# Designing a minibinder against a Paenibacillus deaminase

The target is a CMP/dCMP-type deaminase domain-containing protein from Paenibacillus. The site combines a helix bearing lysines and phenylalanines with a neighboring strand and loops. The binder has 63 residues in three helices.

Target sequence: MSRHKKFIAFCLKKARKNRIDNYRLAATIIKGGRVIAVGVNSNKAGCLIDPLYENKGVHAELDALCKLSEKQIKGSIMYVAGWSKANNMITSKPCPKCQEYMKKFDLKAVYYSMPNGEYEELTI

Starting binder sequence: SKEEIFDAALERQAAIVLAVFRARKADPNKSEEREALYERLLDRADEVFDESVEKYGLEEFLQ

This is the structural model for those sequences.
């Protein structure tokens, strides 16, 4: 089956382990078929990492991307996945601020989870 | 199965990546020598994953 479905399932597992009392999201960055970073959402102030996230927590995408240089990220694929507080799969489409933030990284593609366990590609 | 072996290899590689980033963030005594150690650990995680892919013929899952 598609490698994207496999990496979405991997990302769902990482999101599930997040201890936040809220939506639990993870972002996994893949390059050369292997994980180069994982990020999870938290209630820490996102603006401390990047001013674009004024009045926002740390999004999973921000957490993953800020761990790497632009050169390391270039040509990689990012997967985003998440669970509601009630442990249901959710549509994990990156928010507009995350879409703006990621433009500088030259990602090859971004995929996000859907409630049915499938995925969609983010159109940027 | 090959899929289960691949999933285990990926989980091991990811766990090392996560552990290194957590250790680097918490390191009170950062130095050039410590940063080089973290980079070597990340490189080794990639090597172990690549060895597993080759040993068990897992290339179909990298497509």
């Amino acid at each position: 089956m598609s490698r994207h479905k496999k990496f979405i399932a991997f990302c769902l597992k990482k999101a599930r382990k997040n201890r936040i009392d809220n939506y639990r999201l993870a972002a996994t960055i893949i390059k050369g078929g292997r994980v180069i970073a994982v990020g999870v959402n938290s209630n820490k102030a996102g603006c401390l990492i990047d001013p674009l996230y004024e009045n926002k927590g740390v999004h999973a995408e921000l957490d993953a991307l800020c761990k790497l240089s632009e050169k390391q990220i270039k040509g990689s694929i990012m997967y985003v996945a998440g669970w509601s507080k009630a442990n249901n799969m959710i549509t994990s489409k990156p928010c507009p601020k995350c879409q703006e933030y990621m433009k500088k990284f030259d990602l090859k593609a971004v995929y996000y989870s859907m409630p049915n366990g499938e995925y969609e590609e983010l159109t940027i | 199965s090959k899929e289960e072996i691949f999933d285990a290899a990926l989980e091991r590689q990811a766990a090392i990546v996560l552990a290194v980033f957590r250790a680097r963030k918490a390191d009170p005594n950062k130095s050039e020598e410590r940063e080089a150690l973290y980079e070597r650990l990340l490189d080794r995680a990639d090597e172990v994953f690549d060895e597993s892919v080759e040993k068990y013929g897992l290339e179909e899952f990298l497509q």

All structures and binding outcomes here are computed, and none has been checked by experiment. Each variant is made from the best design so far and compared with it.

## L18I

With L18I installed, the binder is predicted to be far superior. L18, on the binder's first helix, packs against target V38. Isoleucine keeps that contact and adds target K14. Its branch lies closer to the backbone, which may suit the space between the valine and the lysine's hydrocarbon stem. L18I is carried forward.

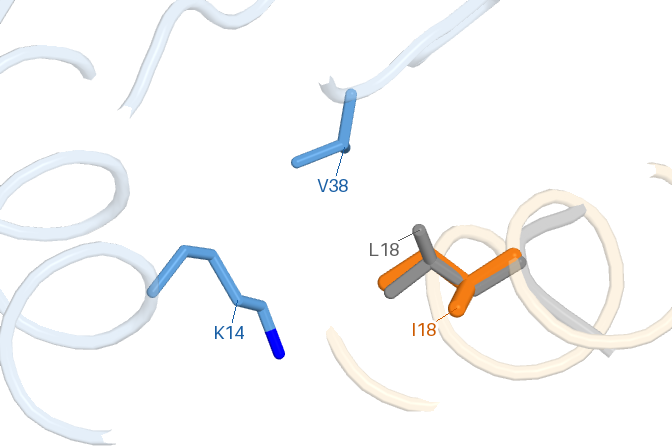
L18I beside target K14 and V38, with the old side chain gray, the new one orange and target residues blue. These views use one predicted model apiece and draw its polar contacts as dashes; the text follows the consensus of the predictions, so the two can differ.

## K25W, D46L and D50P

This variant's affinity probably sinks far below that of the best design so far. No reliable pose emerges. Beforehand, binder K25 lies near the like-charged target K44, while D46 and D50, on the second helix, meet target R34 through packing and a salt bridge respectively. Removing both acids and putting proline into a helix are plausible causes, though the effects cannot be separated.

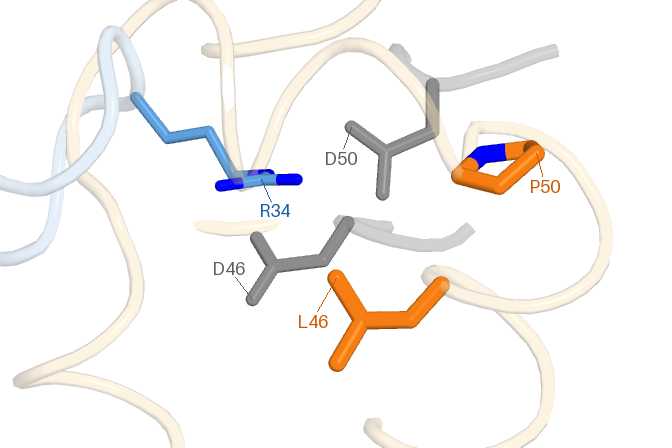
D50P and D46L with target R34, overlaid on the earlier pose.

## Q13K, A14V and K25E

This variant is predicted to bind much less strongly, and its placement is uncertain. In the parent, Q13 hydrogen-bonds to the backbone of target V35, and A14 rests against target F10 and V35. Lysine lacks glutamine's amide, and valine may crowd the alanine's space. Any benefit from an acid near target K44 is hidden.

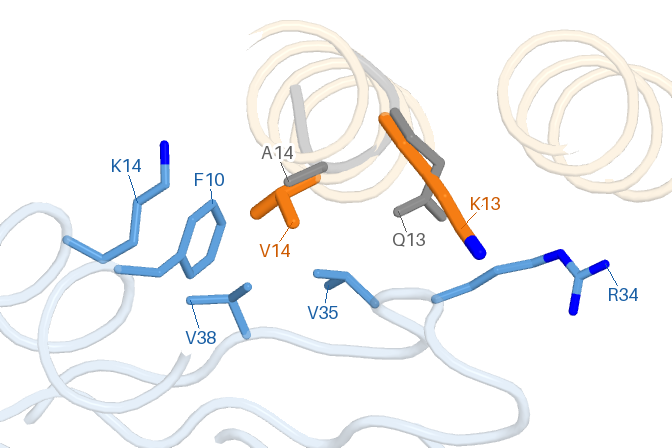
A14V and Q13K with target F10, R34 and V35, overlaid on the earlier pose.

## V17M

Carrying V17M, the binder forms a weaker predicted interaction. V17, on the first helix, only grazes target V35, I36 and A37. Methionine might seem suited to filling that gap, but the binder adopts another pose, with M17 against target A9, L12 and K13. The longer side chain may fit poorly in the original arrangement.

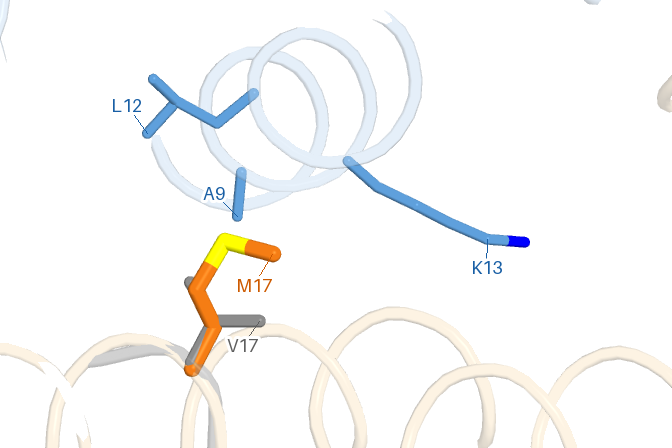
V17M with target A9, L12 and K13, the old binder overlaid on the new pose.

## L10Y, Q13L and K25W

The computed verdict on these substitutions is strongly detrimental, with no dependable pose. Binder L10 sits against the hydrophobic target residues F7, F10 and V35, where tyrosine could be too bulky. Leucine at binder position 13 cannot make glutamine's side-chain hydrogen bond, and tryptophan adds bulk at 25. Any of these could contribute.

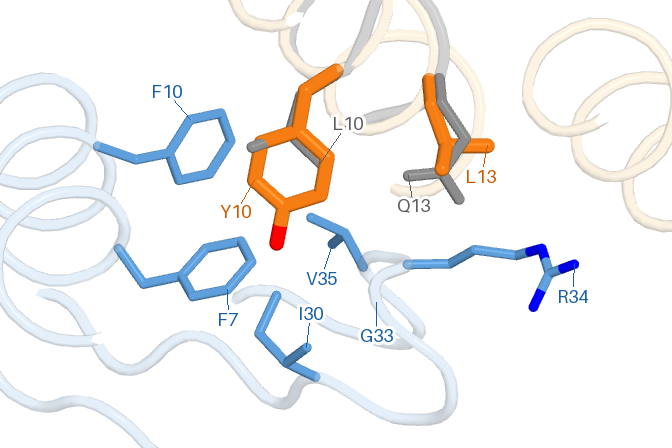
L10Y and Q13L with target F7, F10 and V35, overlaid on the earlier pose.

## F6V, D7Y and L62K

This variant's interface is likely far worse than that of the best design so far, and it cannot be placed with confidence. Binder F6 packs along target K6 while D7 pairs with its charge, so shrinking one and neutralizing the other may loosen that grip. L62K also puts a charge where the third helix touches target G33.

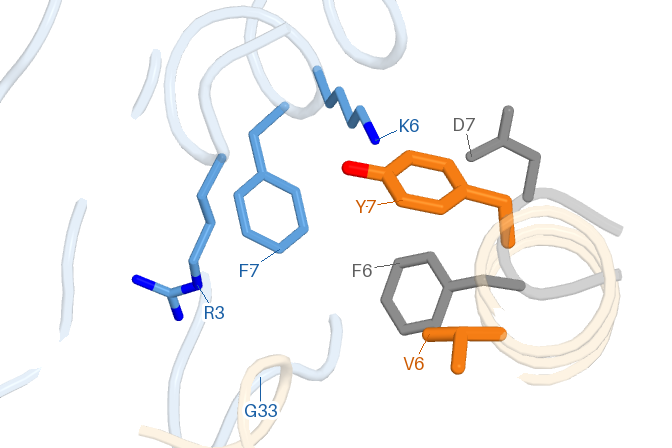
D7Y and F6V with target R3, K6, F7 and G33.

## L10V, A14R and F49A

With these substitutions, the binder is expected to be markedly inferior. The model finds no convincing pose. L10V shortens a side chain on the target's hydrophobic patch, A14R puts a long, charged one against that patch, and F49A removes a ring that lies on target R34. Lost packing and crowding are both plausible.

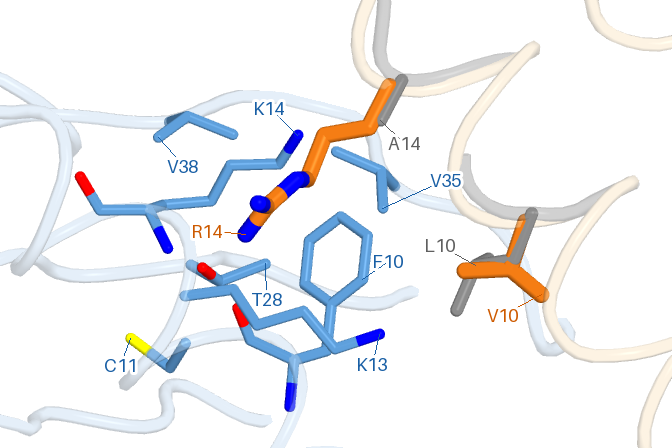
L10V and A14R with target F10, K14 and V35, overlaid on the earlier pose.

## V17R, I18T and F61M

This variant's affinity probably falls below that of the best design so far. R17 gains hydrogen bonds to the backbone of target V35 and I36, and binder F21 and R24 add contacts around target A37, K67 and L68. However, T18 only brushes target V38, and M61 loses the phenylalanine's contact with target K6. Binder E3 also stops packing on K6, and L62 leaves target G33. The losses apparently outweigh the new bonds.

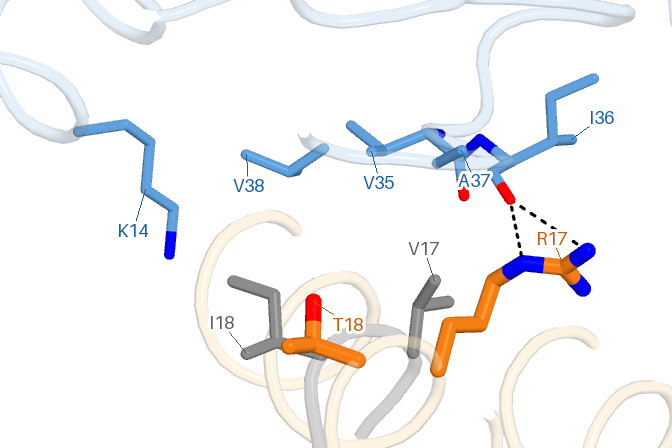
V17R and I18T with target K14, V35, I36 and V38.

## D50I

The D50I variant binds less strongly in the prediction. The salt bridge from binder D50 to target R34 gives way to a glancing isoleucine contact. Binder D46 takes up a bridge to R34, while binder F6 loses its packing on target K6. As a lone substitution, this suggests that R34 is better served by an acid at position 50 than by a hydrophobic group.

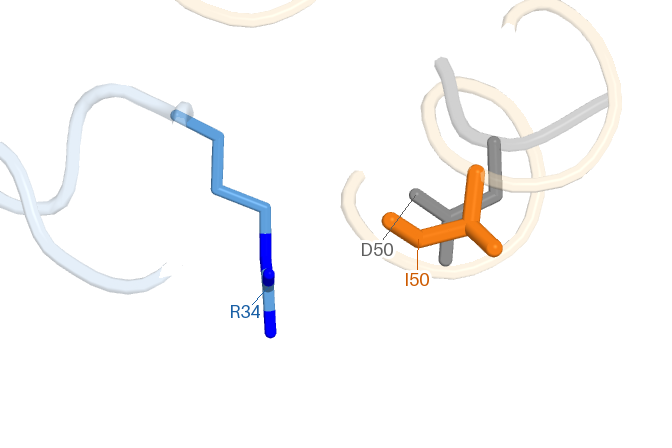
D50I with target R34.

## Q13R, A14F and K25F

Carrying these substitutions, the binder forms a much weaker modelled interaction, without a trustworthy pose. Arginine replaces the glutamine bonded to target V35, bringing positive charge near target R34. Phenylalanine at 14 needs far more room against target F10 than alanine does. Neither effect can be separated from K25F.

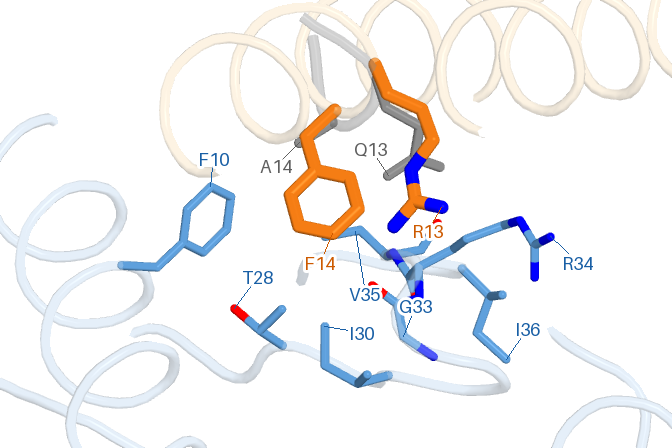
A14F and Q13R with target F10, R34 and V35, overlaid on the earlier pose.

## E3D

E3D is predicted to be beneficial. Near the start of the binder's first helix, glutamate both packs on target K6 and forms a salt bridge with it. Aspartate keeps only the bridge. The shorter acid may hold the charge pair with less flexibility, although the contacts alone do not explain the gain. E3D is kept.

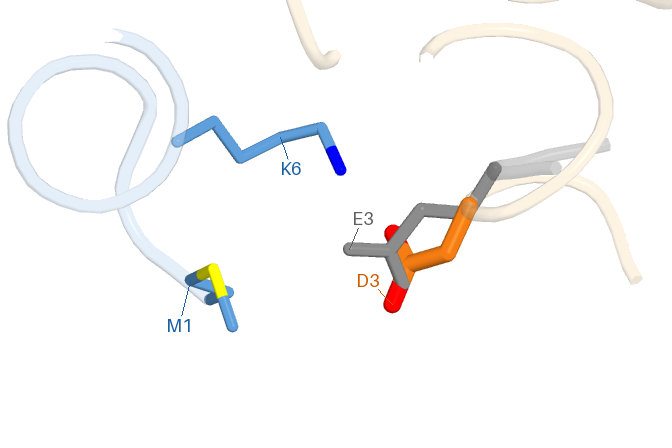
E3D with target M1 and K6.

## E11Q, F61L and L62F

The interface is likely far worse here, and no pose is well supported. E11Q removes the charge that pairs with target K14. On the third helix, F61L takes a ring away from target K6, and L62F adds one against target G33. The lost salt bridge is one possible cause among the three.

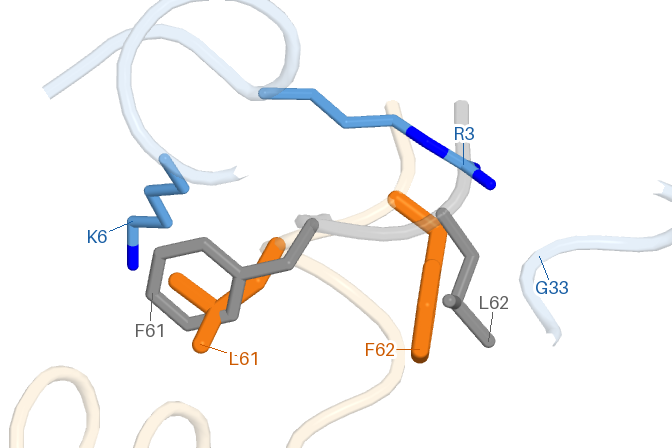
L62F and F61L with target R3, K6 and G33.

## Y38F, R44E and L62I

With these installed, the binder is predicted to be superior. Binder positions 38 and 44, on the second helix, make no lasting target contact before or after, and I62 packs on target G33 as leucine does. The contacts therefore leave the gain unexplained, although R44E makes the binder more negative, which could suit this basic site. All three are carried forward.

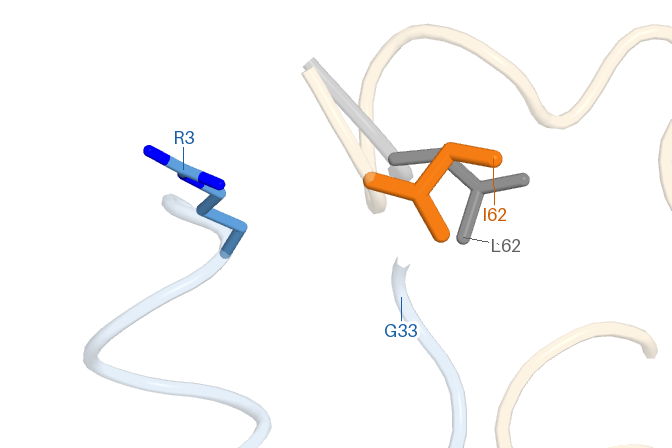
L62I with target R3 and G33.

## K25R

The K25R variant's affinity probably stays level with that of the best design so far. Arginine gains a salt bridge to target D63, but remains near target K44 and also approaches target K67. Attraction and repulsion may roughly cancel. The binder retains K25.

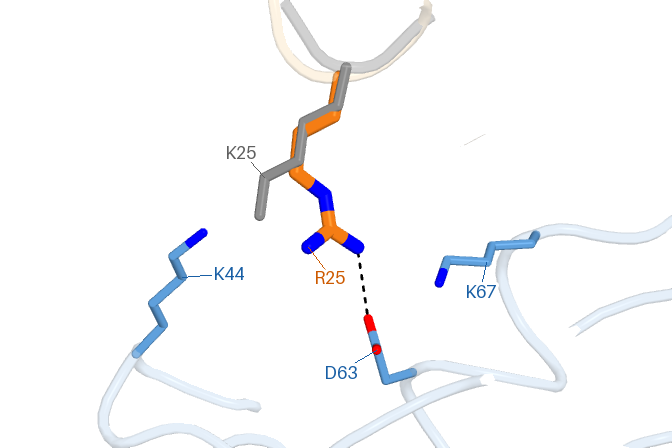
K25R with target K44, D63 and K67.

## D7R

The D7R variant is predicted to bind far less strongly. Binder D7 forms a salt bridge with target K6, whereas arginine hardly reaches that lysine and the binder takes a different pose. Reversing the charge probably turns attraction into repulsion, making this direct support for an acid at position 7.

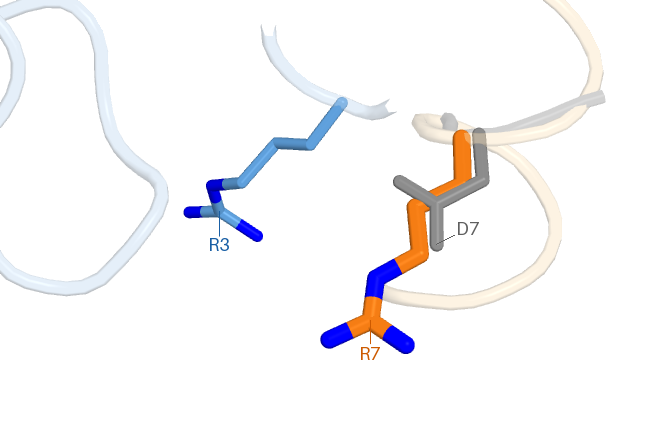
D7R with target R3, the old binder overlaid on the new pose.

## D3E, A14V and I18L

Carrying these substitutions, the binder forms a far weaker computed interaction and has no reliable placement. Two of them undo earlier gains, at target K6 and V38. The starting design has a defined pose with both E3 and L18, so crowding of target F10 and V35 by valine is a reasonable suspect, though A14V is not tested alone.

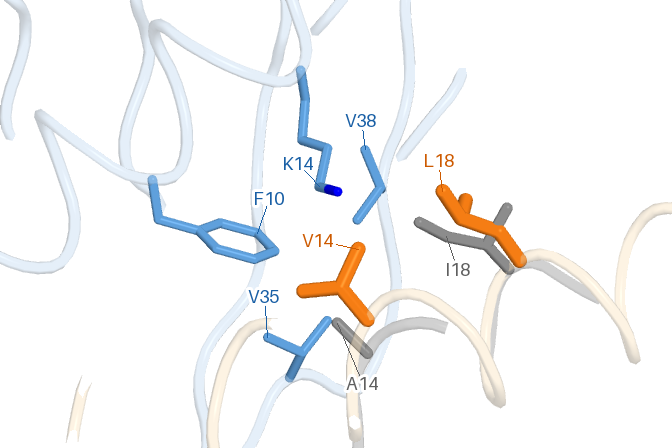
A14V and I18L with target F10, K14, V35 and V38, overlaid on the earlier pose.

## N29E, R34H and D46N

This set is predicted to be inconsequential. The binder's loop residue 29 and its own residue 34 have no persistent target contact in either form. N46 packs on target R34 just as aspartate does, suggesting that charge at 46 is dispensable while binder D50 supplies the salt bridge. None is kept.

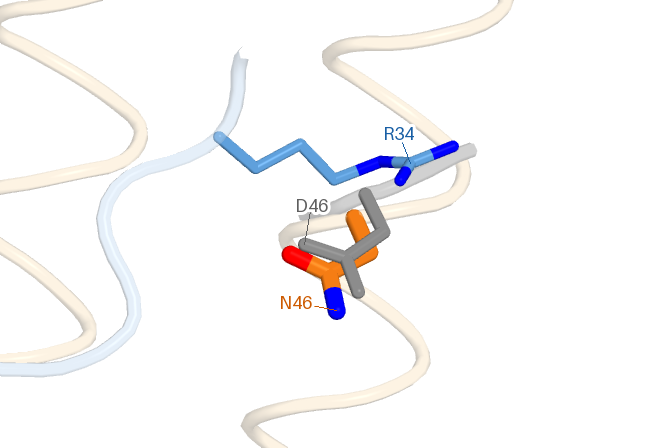
D46N with target R34.

## A14G, F49Y and I62R

This variant's interface is likely better than that of the best design so far. Y49 keeps the ring on target R34, adds packing on target G33 and hydrogen-bonds to that glycine's backbone. R62 still touches G33, despite the like charge of target R34 nearby. G14 only skims target F10 and V35, and binder F6, L10 and E11 lose packing on target F7, V35 and F10 respectively. The new hydrogen bond may outweigh these costs, but no substitution is isolated. All three are kept.

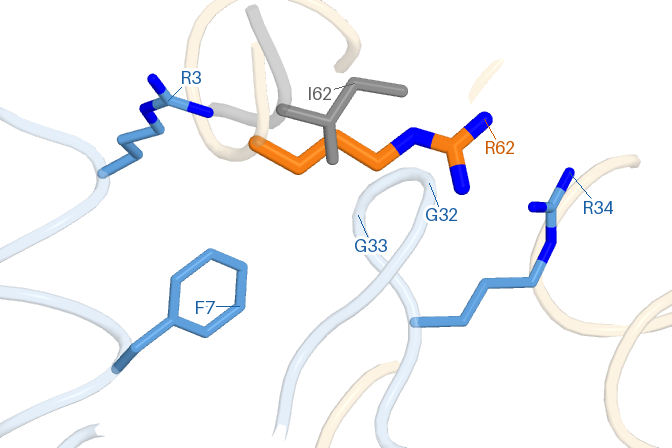
I62R with target R3, F7, G32, G33 and R34.

## G14M, V17W and Q63Y

With these installed, the binder is expected to be far inferior. Its pose changes: M14 and W17 leave target V35 for a surface around target A9 and L12, with the tryptophan reaching W83 and M89. The terminal residue loses its backbone hydrogen bond to target R3 and only grazes target F10 and V35. The larger side chains at 14 and 17 may not fit the original site, and their new contacts do not appear to compensate.

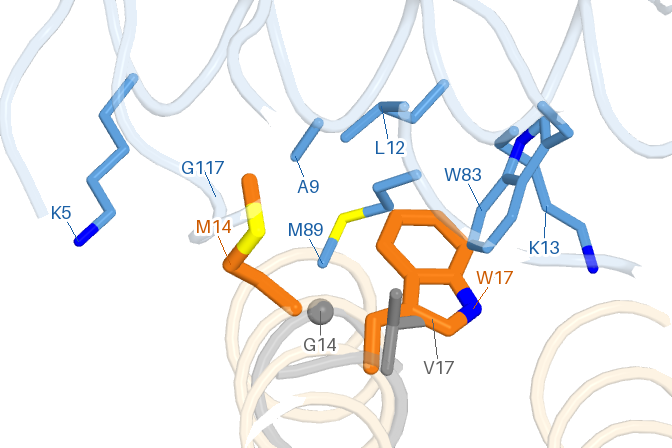
V17W and G14M with target A9, L12, W83 and M89, the old binder overlaid on the new pose.

## The best design

The best design differs from the start by E3D, A14G, L18I, Y38F, R44E, F49Y and L62R. It has a confidently modelled interface and is predicted to bind far better than the start.

Final binder sequence: SKDEIFDAALERQGAIVIAVFRARKADPNKSEEREALFERLLDEADEVYDESVEKYGLEEFRQ

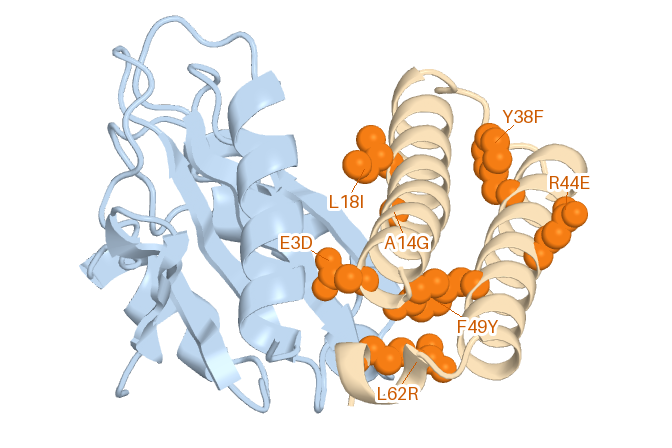
The final complex, with the target pale blue, the binder pale orange and side chains that differ from the start as orange spheres.

## What this target wants from a binder

The predictions favor acids facing the target's basic residues: binder D3 and D7 at target K6, E11 at K14, and D50 at R34. Single substitutions support positions 3, 7 and 50, while the case for E11 is less direct. Binder F6 and F61 add packing around target K6.

On the hydrophobic patch, they favor modest aliphatic side chains: binder L10 on target F7 and F10, V17 on V35 and I36, and especially I18 on K14 and V38. Binder position 14 does best as glycine or alanine, although it only ever changes alongside other residues. The favored design also hydrogen-bonds to the target's backbone, through Q13 to V35, Y49 to G33 and the backbone of Q63 to R3.

The predictions argue against positive charge at binder position 7, a hydrophobic replacement at 50, and larger residues at 14 or 17. Arginine at 25 and asparagine at 46 appear tolerated, with no predicted gain.